# Recognition of an ArsR-type domain by a nanobody

An arginine stands among leucines on one helix of a bacterial HTH arsR-type domain-containing protein, offering a binder both a charge and a long stalk to lean against. The structures and binding effects described here all come from prediction rather than experiment.

Target sequence: MHAQVCSVLSNAKRLEIIGLLREGEKTAGDLTKEMGIPKANVSQQLTVLRDKGILTSRREGRRIYYRLSFPKMLKAYDLLRQVLLERLQEQGDAAALIRGKSHE

Starting nanobody: QVKLQESGGGLVQPGESLTLSCAVSVRTFTDYLMGWYRQAPGKQREMVASILASGKTKYLDSVKGRFTVSRDNTKNTVKLQMNSLKPEDTAIYYCNALGLKGLIPVNYWGQGTQVTVSS

The two are predicted to dock like this:
Amino acid sequence: MHAQVCSVLSNAKRLEIIGLLREGEKTAGDLTKEMGIPKANVSQQLTVLRDKGILTSRREGRRIYYRLSFPKMLKAYDLLRQVLLERLQEQGDAAALIRGKSHE
Amino acid sequence: QVKLQESGGGLVQPGESLTLSCAVSVRTFTDYLMGWYRQAPGKQREMVASILASGKTKYLDSVKGRFTVSRDNTKNTVKLQMNSLKPEDTAIYYCNALGLKGLIPVNYWGQGTQVTVSS
């Protein structure tokens, strides 16, 4: 349990999936569109998360819908985000060096 | 998708004050570290002030005591109160939102607003 949860928390793509499922269940297709990465990669991450018990799934016709097994995972996710943003503020200029949209 | 719109820039005399405002269009404003950056001609963009959703602030040393950043988490706005302006404060001021996609930092920038303090 501990090692499986830590493995989830150490992978940015898995954490992104967790965040996207905040408001409800989604298919692999939905997640692929939102994440902008290859569907095979998304499907691999979903399989890992389901095998670790982080996600559950249900079948409706030919579609598989994924959802969070533990809504409390969102609280852990939000705390990690707050800690990271605090660290980036302390660094003083991280925003200037990070990928983002320029003015135009 | 994050949209940022600055306002409040202009031409002022030394010692005068300006308030910059940034309207932010996002789903969850409290997910973002908000900041003001400035860029003078020929210089690199530098952080002026930043503010976490909690209200914790950080300032560039040269503006401490003169500038105050604030945010309204219900109106999705960020303001920079600039008092005792000096010619060296002349720059384009940009609103910045620093968010996370997963745990990967992503910046969003406004178009900037010009502040000119006459010499």
């Amino acid at each position: 349990m501990h090692a499986q949860v830590c493995s989830v928390l150490s992978n940015a793509k898995r954490l992104e999936i967790i965040g996207l499922l905040r408001e409800g269940e989604k298919t692999a297709g939905d997640l692929t569109k939102e994440m902008g990465i290859p569907k095979a990669n998304v499907s691999q991450q979903l399989t890992v998360l389901r095998d670790k018990g982080i996600l559950t799934s249900r079948r409706e016709g030919r579609r598989i819908y994924y959802r969070l097994s533990f809504p409390k995972m969102l609280k852990a996710y939000d705390l990690l985000r707050q800690v990271l943003l605090e660290r980036l503020q302390e660094q003083g200029d991280a925003a200037a060096l990070i990928r983002g949209k320029s003015h135009e | 998708q994050v949209k940022l719109q600055e306002s409040g820039g202009g031409l002022v005399q030394p010692g005068e004050s300006l308030t910059l405002s940034c309207a932010v269009s996002v789903r969850t404003f409290t997910d973002y570290l908000m900041g003001w950056y400035r860029q003078a001609p020929g210089k690199q963009r530098e952080m002026v002030a930043s503010i976490l959703a909690s209200g914790k602030t950080k300032y560039l040393d040269s503006v401490k005591g003169r500038f105050t950043v604030s945010r309204d988490n219900t109106k999705n706005t960020v303001k920079l109160q600039m008092n005792s302006l000096k010619p060296e404060d002349t720059a384009i001021y940009y609103c910045n939102a620093l968010g996370l996609k997963g745990l990967i930092p992503v910046n969003y920038w406004g178009q900037g607003t010009q502040v000119t303090v006459s010499s």

Numbering is sequential along each chain, not by an antibody scheme. The nanobody's D31 forms a salt bridge with that arginine, R81, while CDR2 meets target Q89 and CDR3 covers the nearby leucines. Every change is made in the nanobody, and each mutant is compared with the template, the best design so far.

## 1. K58R, G102E and L103F

With K58R, G102E and L103F, predicted binding is essentially unchanged. In CDR3, F103 keeps target L15 and L80, trading L84 for Y77 and R81, while E102 touches target E16 despite their like charges. R58 in CDR2 loses a hydrogen bond to the target's E90 backbone. Gains and losses may cancel, and the template stands.

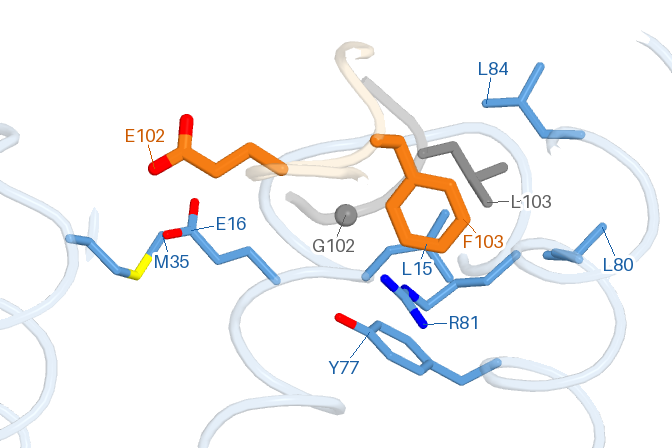
L103F and G102E near L15, E16 and L80, with old side chains gray, new ones orange and target residues blue. Dashes in these pictures mark polar contacts in a single prediction; a bond that most other predictions lack is treated as absent in the text.

## 2. N96D and L100W

The CDR3 pair N96D and L100W is predicted to impair binding. Tryptophan still covers target R81, L84 and L85, but the backbone hydrogen bond to R81 disappears. Position 96 has no lasting target contact in either form, so any effect there is presumably indirect. Neither change is kept.

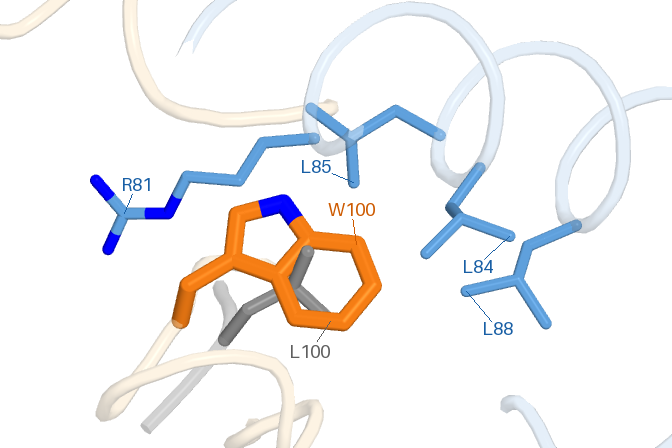
L100W beside target R81, L84, L85 and L88.

## 3. G102N and L103E

Predicted binding is reduced by G102N and L103E, which are discarded. L103 lies against target L15, L80 and L84, whereas glutamate only grazes the surface, and N102 merely brushes target E16. Offering a carboxylate to a leucine patch is the likely cost.

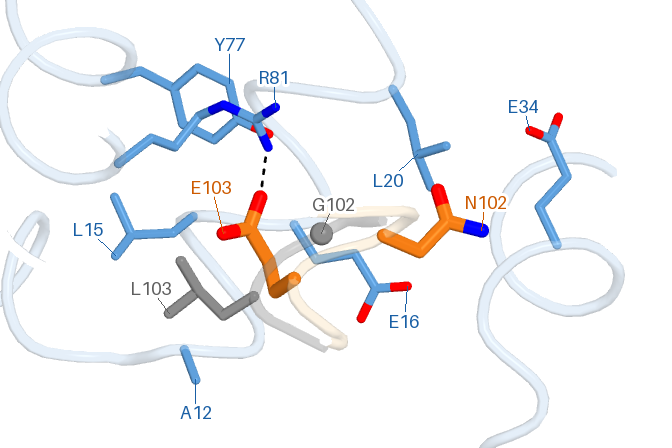
L103E and G102N near target A12, L15 and E16, with the old binder overlaid on the new pose.

## 4. L52S, G102F and N107P

Together, L52S, G102F and N107P are predicted to improve binding. Where glycine hardly reaches the target, F102 spreads over A12, K13, E16, M35 and I37, and its backbone hydrogen-bonds to E16. In CDR2, S52 exchanges nonpolar contacts for a hydrogen bond to target E86, while P107 in CDR3 settles against target A96. The ring's new surface plausibly helps, although its share is not isolated. This mutant becomes the template.

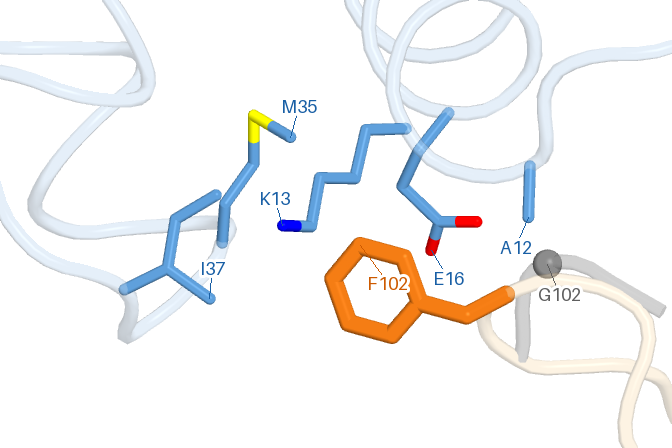
G102F among target A12, K13, E16, M35 and I37, with the old binder overlaid on the new pose.

## 5. Y32L and P105L

Y32L and P105L are predicted to impair binding severely. The mutant cannot be placed reliably, so its contacts are unknown. In the template, which is retained, Y32 of CDR1 skims target L85 and P105 rests on target L88. Proline's rigidity may help shape CDR3.

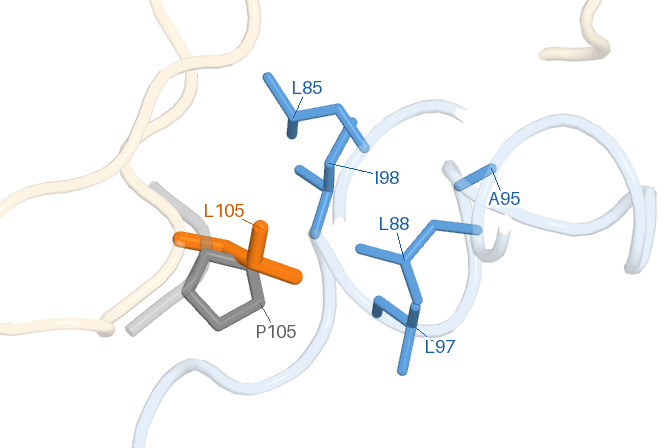
P105L with target L85, L88 and A95.

## 6. L100H and L103M

Predicted binding is greatly reduced with L100H and L103M, and both are dropped. No trustworthy complex emerges. Histidine may be too polar to replace L100 against target L84 and L85, though the loss of L103, which touches target A12 and L15, cannot be separated from it here.

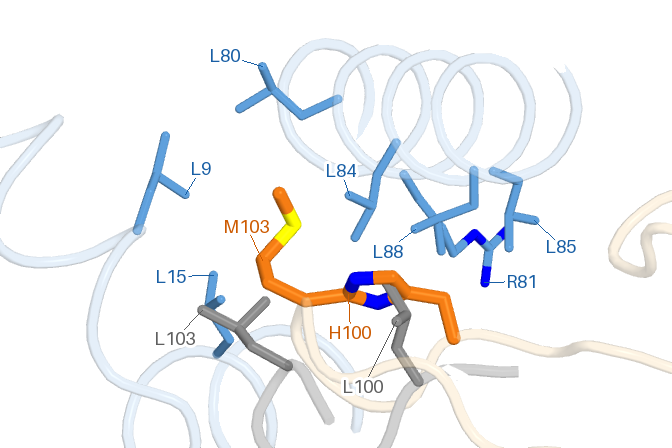
L100H and L103M near target L15, L80, L84 and L85.

## 7. S50V and F102I

Combining S50V with F102I is predicted to impair binding. Valine still touches target Q89 but lacks the hydroxyl with which S50 of CDR2 hydrogen-bonds to it. I102 keeps target A12, K13 and E16 but falls short of M35 and I37. Either loss could matter, and the template is kept.

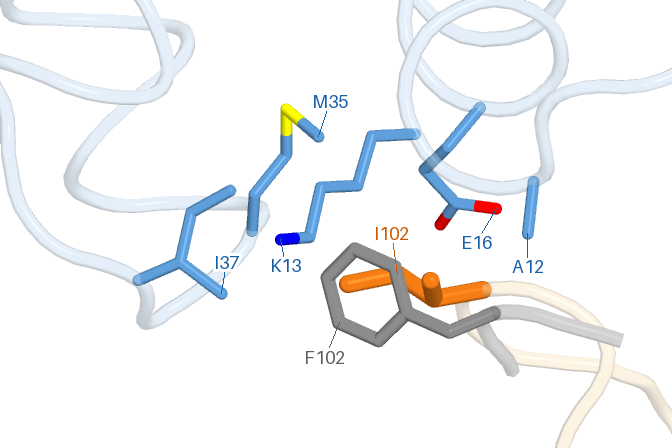
F102I beside target A12, K13, E16, M35 and I37.

## 8. S52Y, T57Q and L100Q

For S52Y, T57Q and L100Q, predicted binding is sharply reduced, and none is adopted. The binding mode is too uncertain to interpret. Tyrosine replaces the small serine bonded to target E86, and glutamine puts another polar group at position 100; both are suspects. T57 in CDR2 has little target contact to lose.

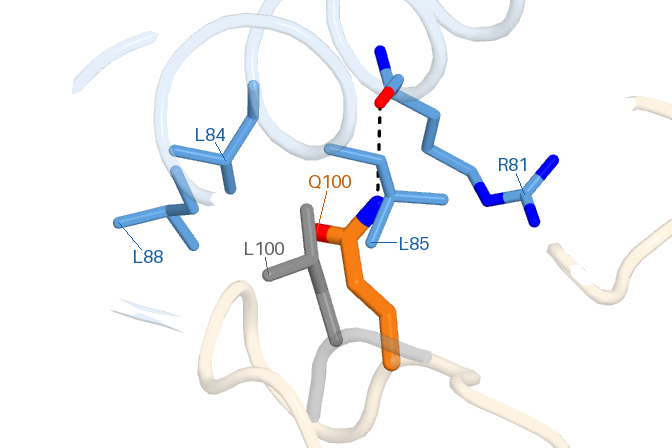
L100Q with target R81, L84, L85 and L88.

## 9. K101R and L103M

K101R with L103M is predicted to improve binding, and both enter the template. K101 now only brushes target E16, whereas arginine hydrogen-bonds to the backbone of target E34 and M35, at a helix end where carbonyls are typically exposed. Flexible M103 adds target L80 to A12 and L15, and the nanobody's D31 gains a salt bridge with target R22. Methionine's presence here points to L100H as the likelier problem in mutant 6.

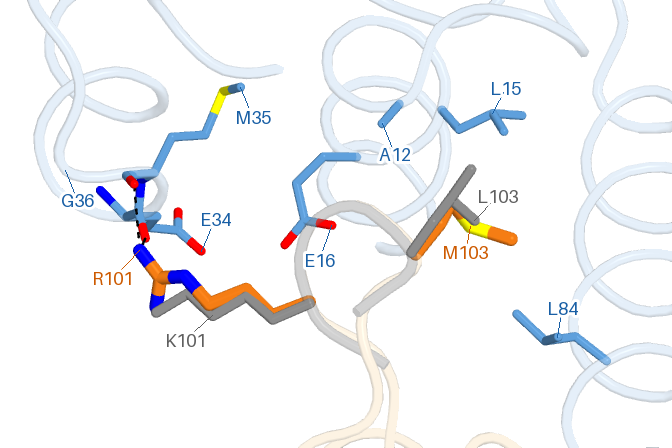
K101R and L103M near target A12, L15, E34 and M35.

## 10. S50N and P107K

Predicted binding is reduced by S50N and P107K. Asparagine preserves a hydrogen bond to target Q89, but lysine abandons proline's contacts with target A96 and R99, perhaps repelled by the arginine. The D31 bridge to target R22 also disappears. The template keeps serine and proline.

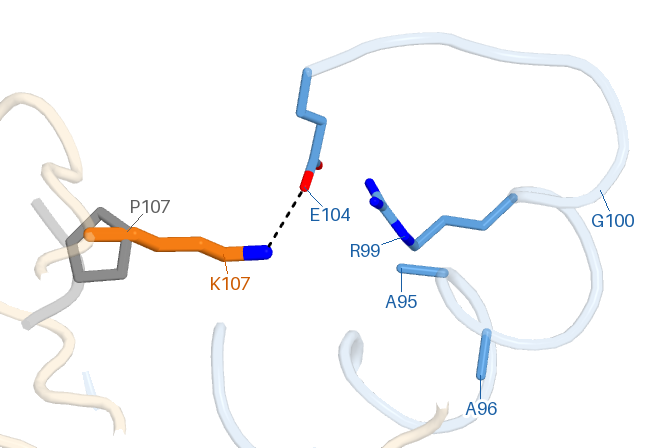
P107K near target A95, A96 and R99.

## 11. T28W, T57D and L100W

T28W, T57D and L100W leave predicted binding about the same and are not carried forward. W28 in CDR1 touches target R22 as threonine does, and D57 remains peripheral. W100 hydrogen-bonds to target R81 and extends to L88, but the nanobody's D31 loses contacts with R81. Given mutant 2, tryptophan seems able to fit here without offering a clear advantage.

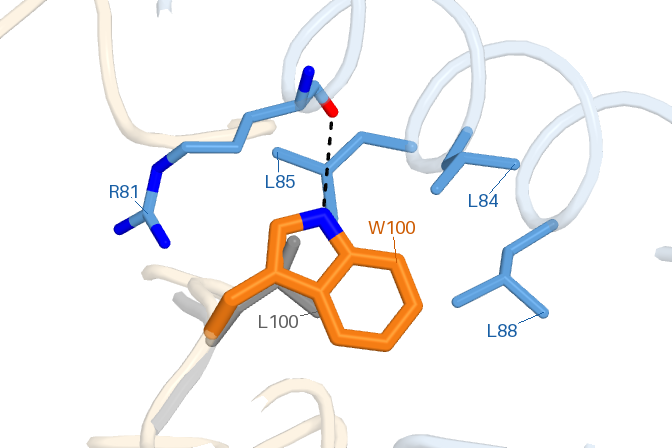
L100W against target R81, L84, L85 and L88.

## 12. T28Y and I104E

The pair T28Y and I104E is predicted to improve binding. Tyrosine extends the CDR1 contact from target R22 to E23, and a close approach between the nanobody's R27 and target K26, both positive, disappears. Position 104 of CDR3 stays off the target, so contacts reveal no role for its glutamate. Both changes join the template.

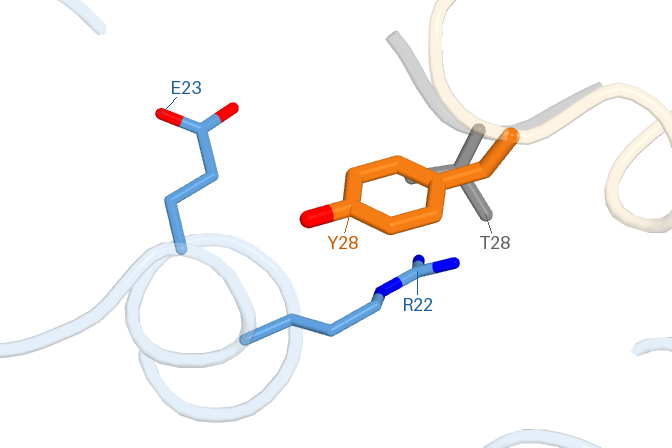
T28Y beside target R22 and E23.

## 13. D31V and T57Y

With D31V and T57Y, predicted binding is reduced. Valine keeps the backbone hydrogen bond to target R81 but forfeits salt bridges with R22 and R81, which apparently outweighs escaping the negative charge of target D78. Y57 scarcely reaches target Q89. The template stays.

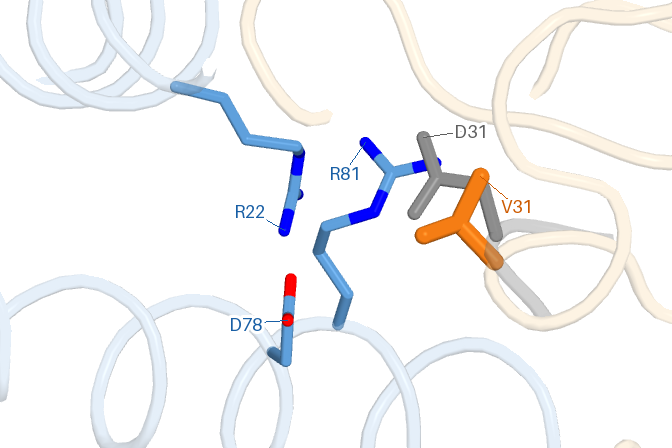
D31V among target R22, D78 and R81.

## 14. D31Y, K56Q and T57D

Predicted binding is little changed by D31Y, K56Q and T57D, so the template remains. Y31 also gives up the salt bridges, but it hydrogen-bonds to target R22 and lies against R22, Y77 and R81. In CDR2, Q56 replaces a salt bridge to target E90 with hydrogen bonds to Q89 and E90, while D57 stays marginal. Neutral polar groups can seemingly stand in for these charges.

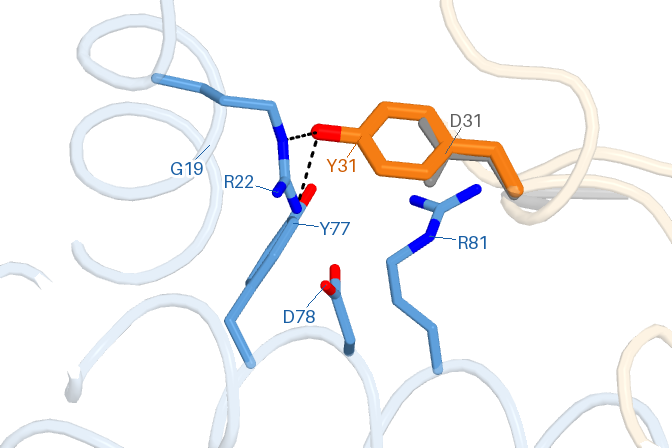
D31Y among target R22, Y77, D78 and R81.

## 15. G99S, L100R and R101G

G99S, L100R and R101G are predicted to impair binding greatly and are set aside. S99 makes only glancing contact. R100 brings a charge to target L84 and L85, beside the positive R81, and G101 loses the bonds to the target's E34 and M35 backbone. The nanobody's F102 shifts from target K13, E16 and M35 to L15, Y77 and L80, suggesting that the whole loop tip is disturbed.

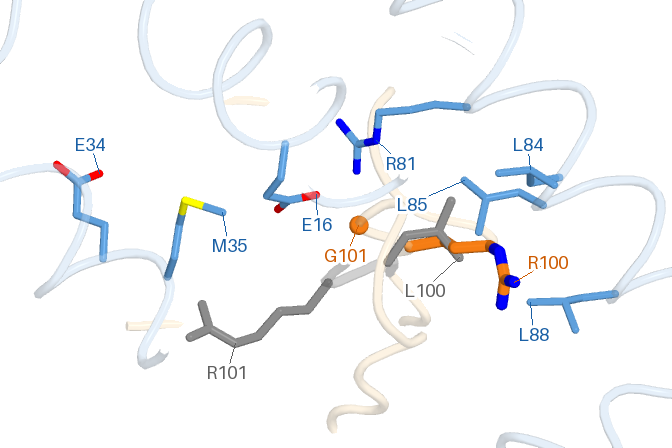
L100R and R101G near target E34, M35, R81 and L84.

## 16. Y28E and Y32K

Predicted binding is reduced when Y28E accompanies Y32K. Glutamate loses the ring's contacts with target R22 and E23, and K32 brings a positive charge close to target R81. The D31 bridge to target R22 is lost too. Both tyrosines remain in the template.

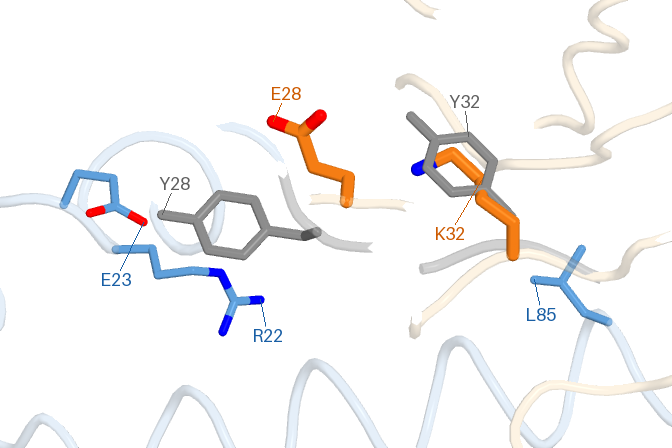
Y28E and Y32K with target R22, E23 and L85.

## 17. R27N, L98F and F102K

R27N, L98F and F102K are predicted to impair binding heavily, and none is retained. N27 in CDR1 gains a hydrogen bond to target E23, but K102 holds little of the surface that phenylalanine covers. In CDR3, F98 moves from target L85 and A96 to L88 and A94, and framework Y37 loses target D93 and L97. Disruption at both ends of the site probably contributes.

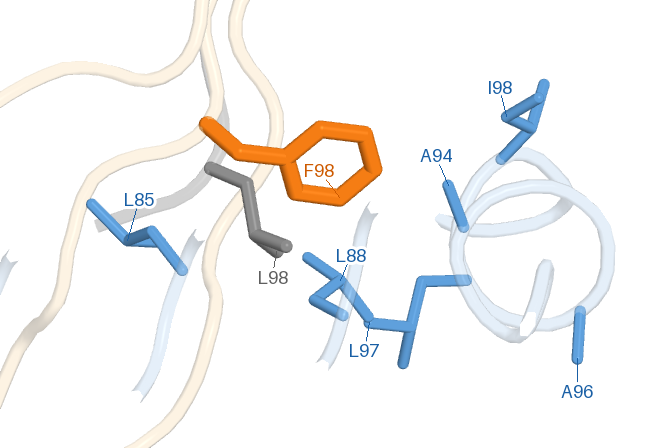
L98F among target L85, L88, A94 and A96.

## 18. E104F and P105Y

With E104F and P105Y, predicted binding is greatly reduced, and the template holds. F104 finds no stable partner. Y105 touches target L85 and L88 but loses proline's contact with A95 and backbone bond to R99, while the nanobody's L100 loses target L85. As in mutant 5, replacing proline may distort CDR3.

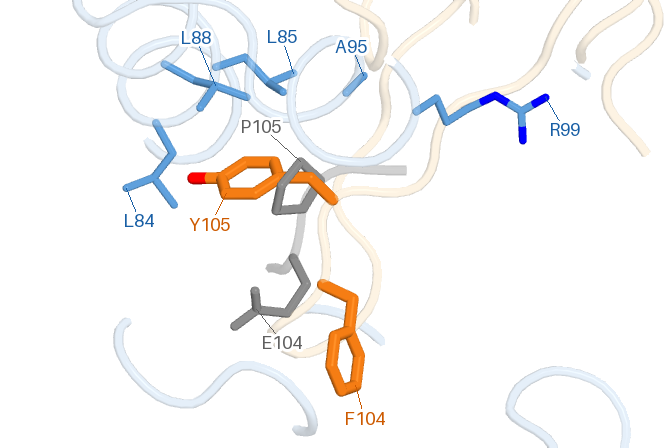
P105Y and E104F near target L85, L88, A95 and R99.

## What the target asks of a binder

The best design is mutant 12, carrying T28Y, L52S, K101R, G102F, L103M, I104E and N107P. Its interface is confidently modelled, and its predicted binding is greatly improved over the start.

Final nanobody: QVKLQESGGGLVQPGESLTLSCAVSVRYFTDYLMGWYRQAPGKQREMVASISASGKTKYLDSVKGRFTVSRDNTKNTVKLQMNSLKPEDTAIYYCNALGLRFMEPVPYWGQGTQVTVSS

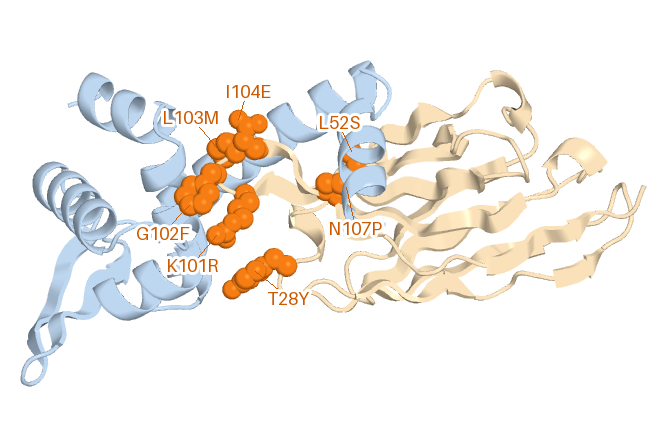
The final complex, with the target pale blue, the nanobody pale orange and side chains that differ from the start as orange spheres.

Because changes come in groups, preferences at single positions are inferences. The predictions favor a largely nonpolar CDR3: leucine at 100 over target R81, L84 and L85, phenylalanine at 102 between A12 and M35, and methionine at 103 against L15 and L80. Arginine at 101 reaches exposed target backbone, and prolines at 105 and 107 meet the target from L88 to R99.

Around this core they favor hydrogen-bonding partners: serines at 50 and 52 for target Q89 and E86, and lysine or glutamine at 56 for E90. In CDR1, tyrosine at 28 suits target R22 and E23, and aspartate or tyrosine at 31 suits the two arginines, R22 and R81.

They disfavor polar or charged side chains at 100, glutamate at 103, lysine in place of F102, a positive charge near target R81, and replacement of either CDR3 proline.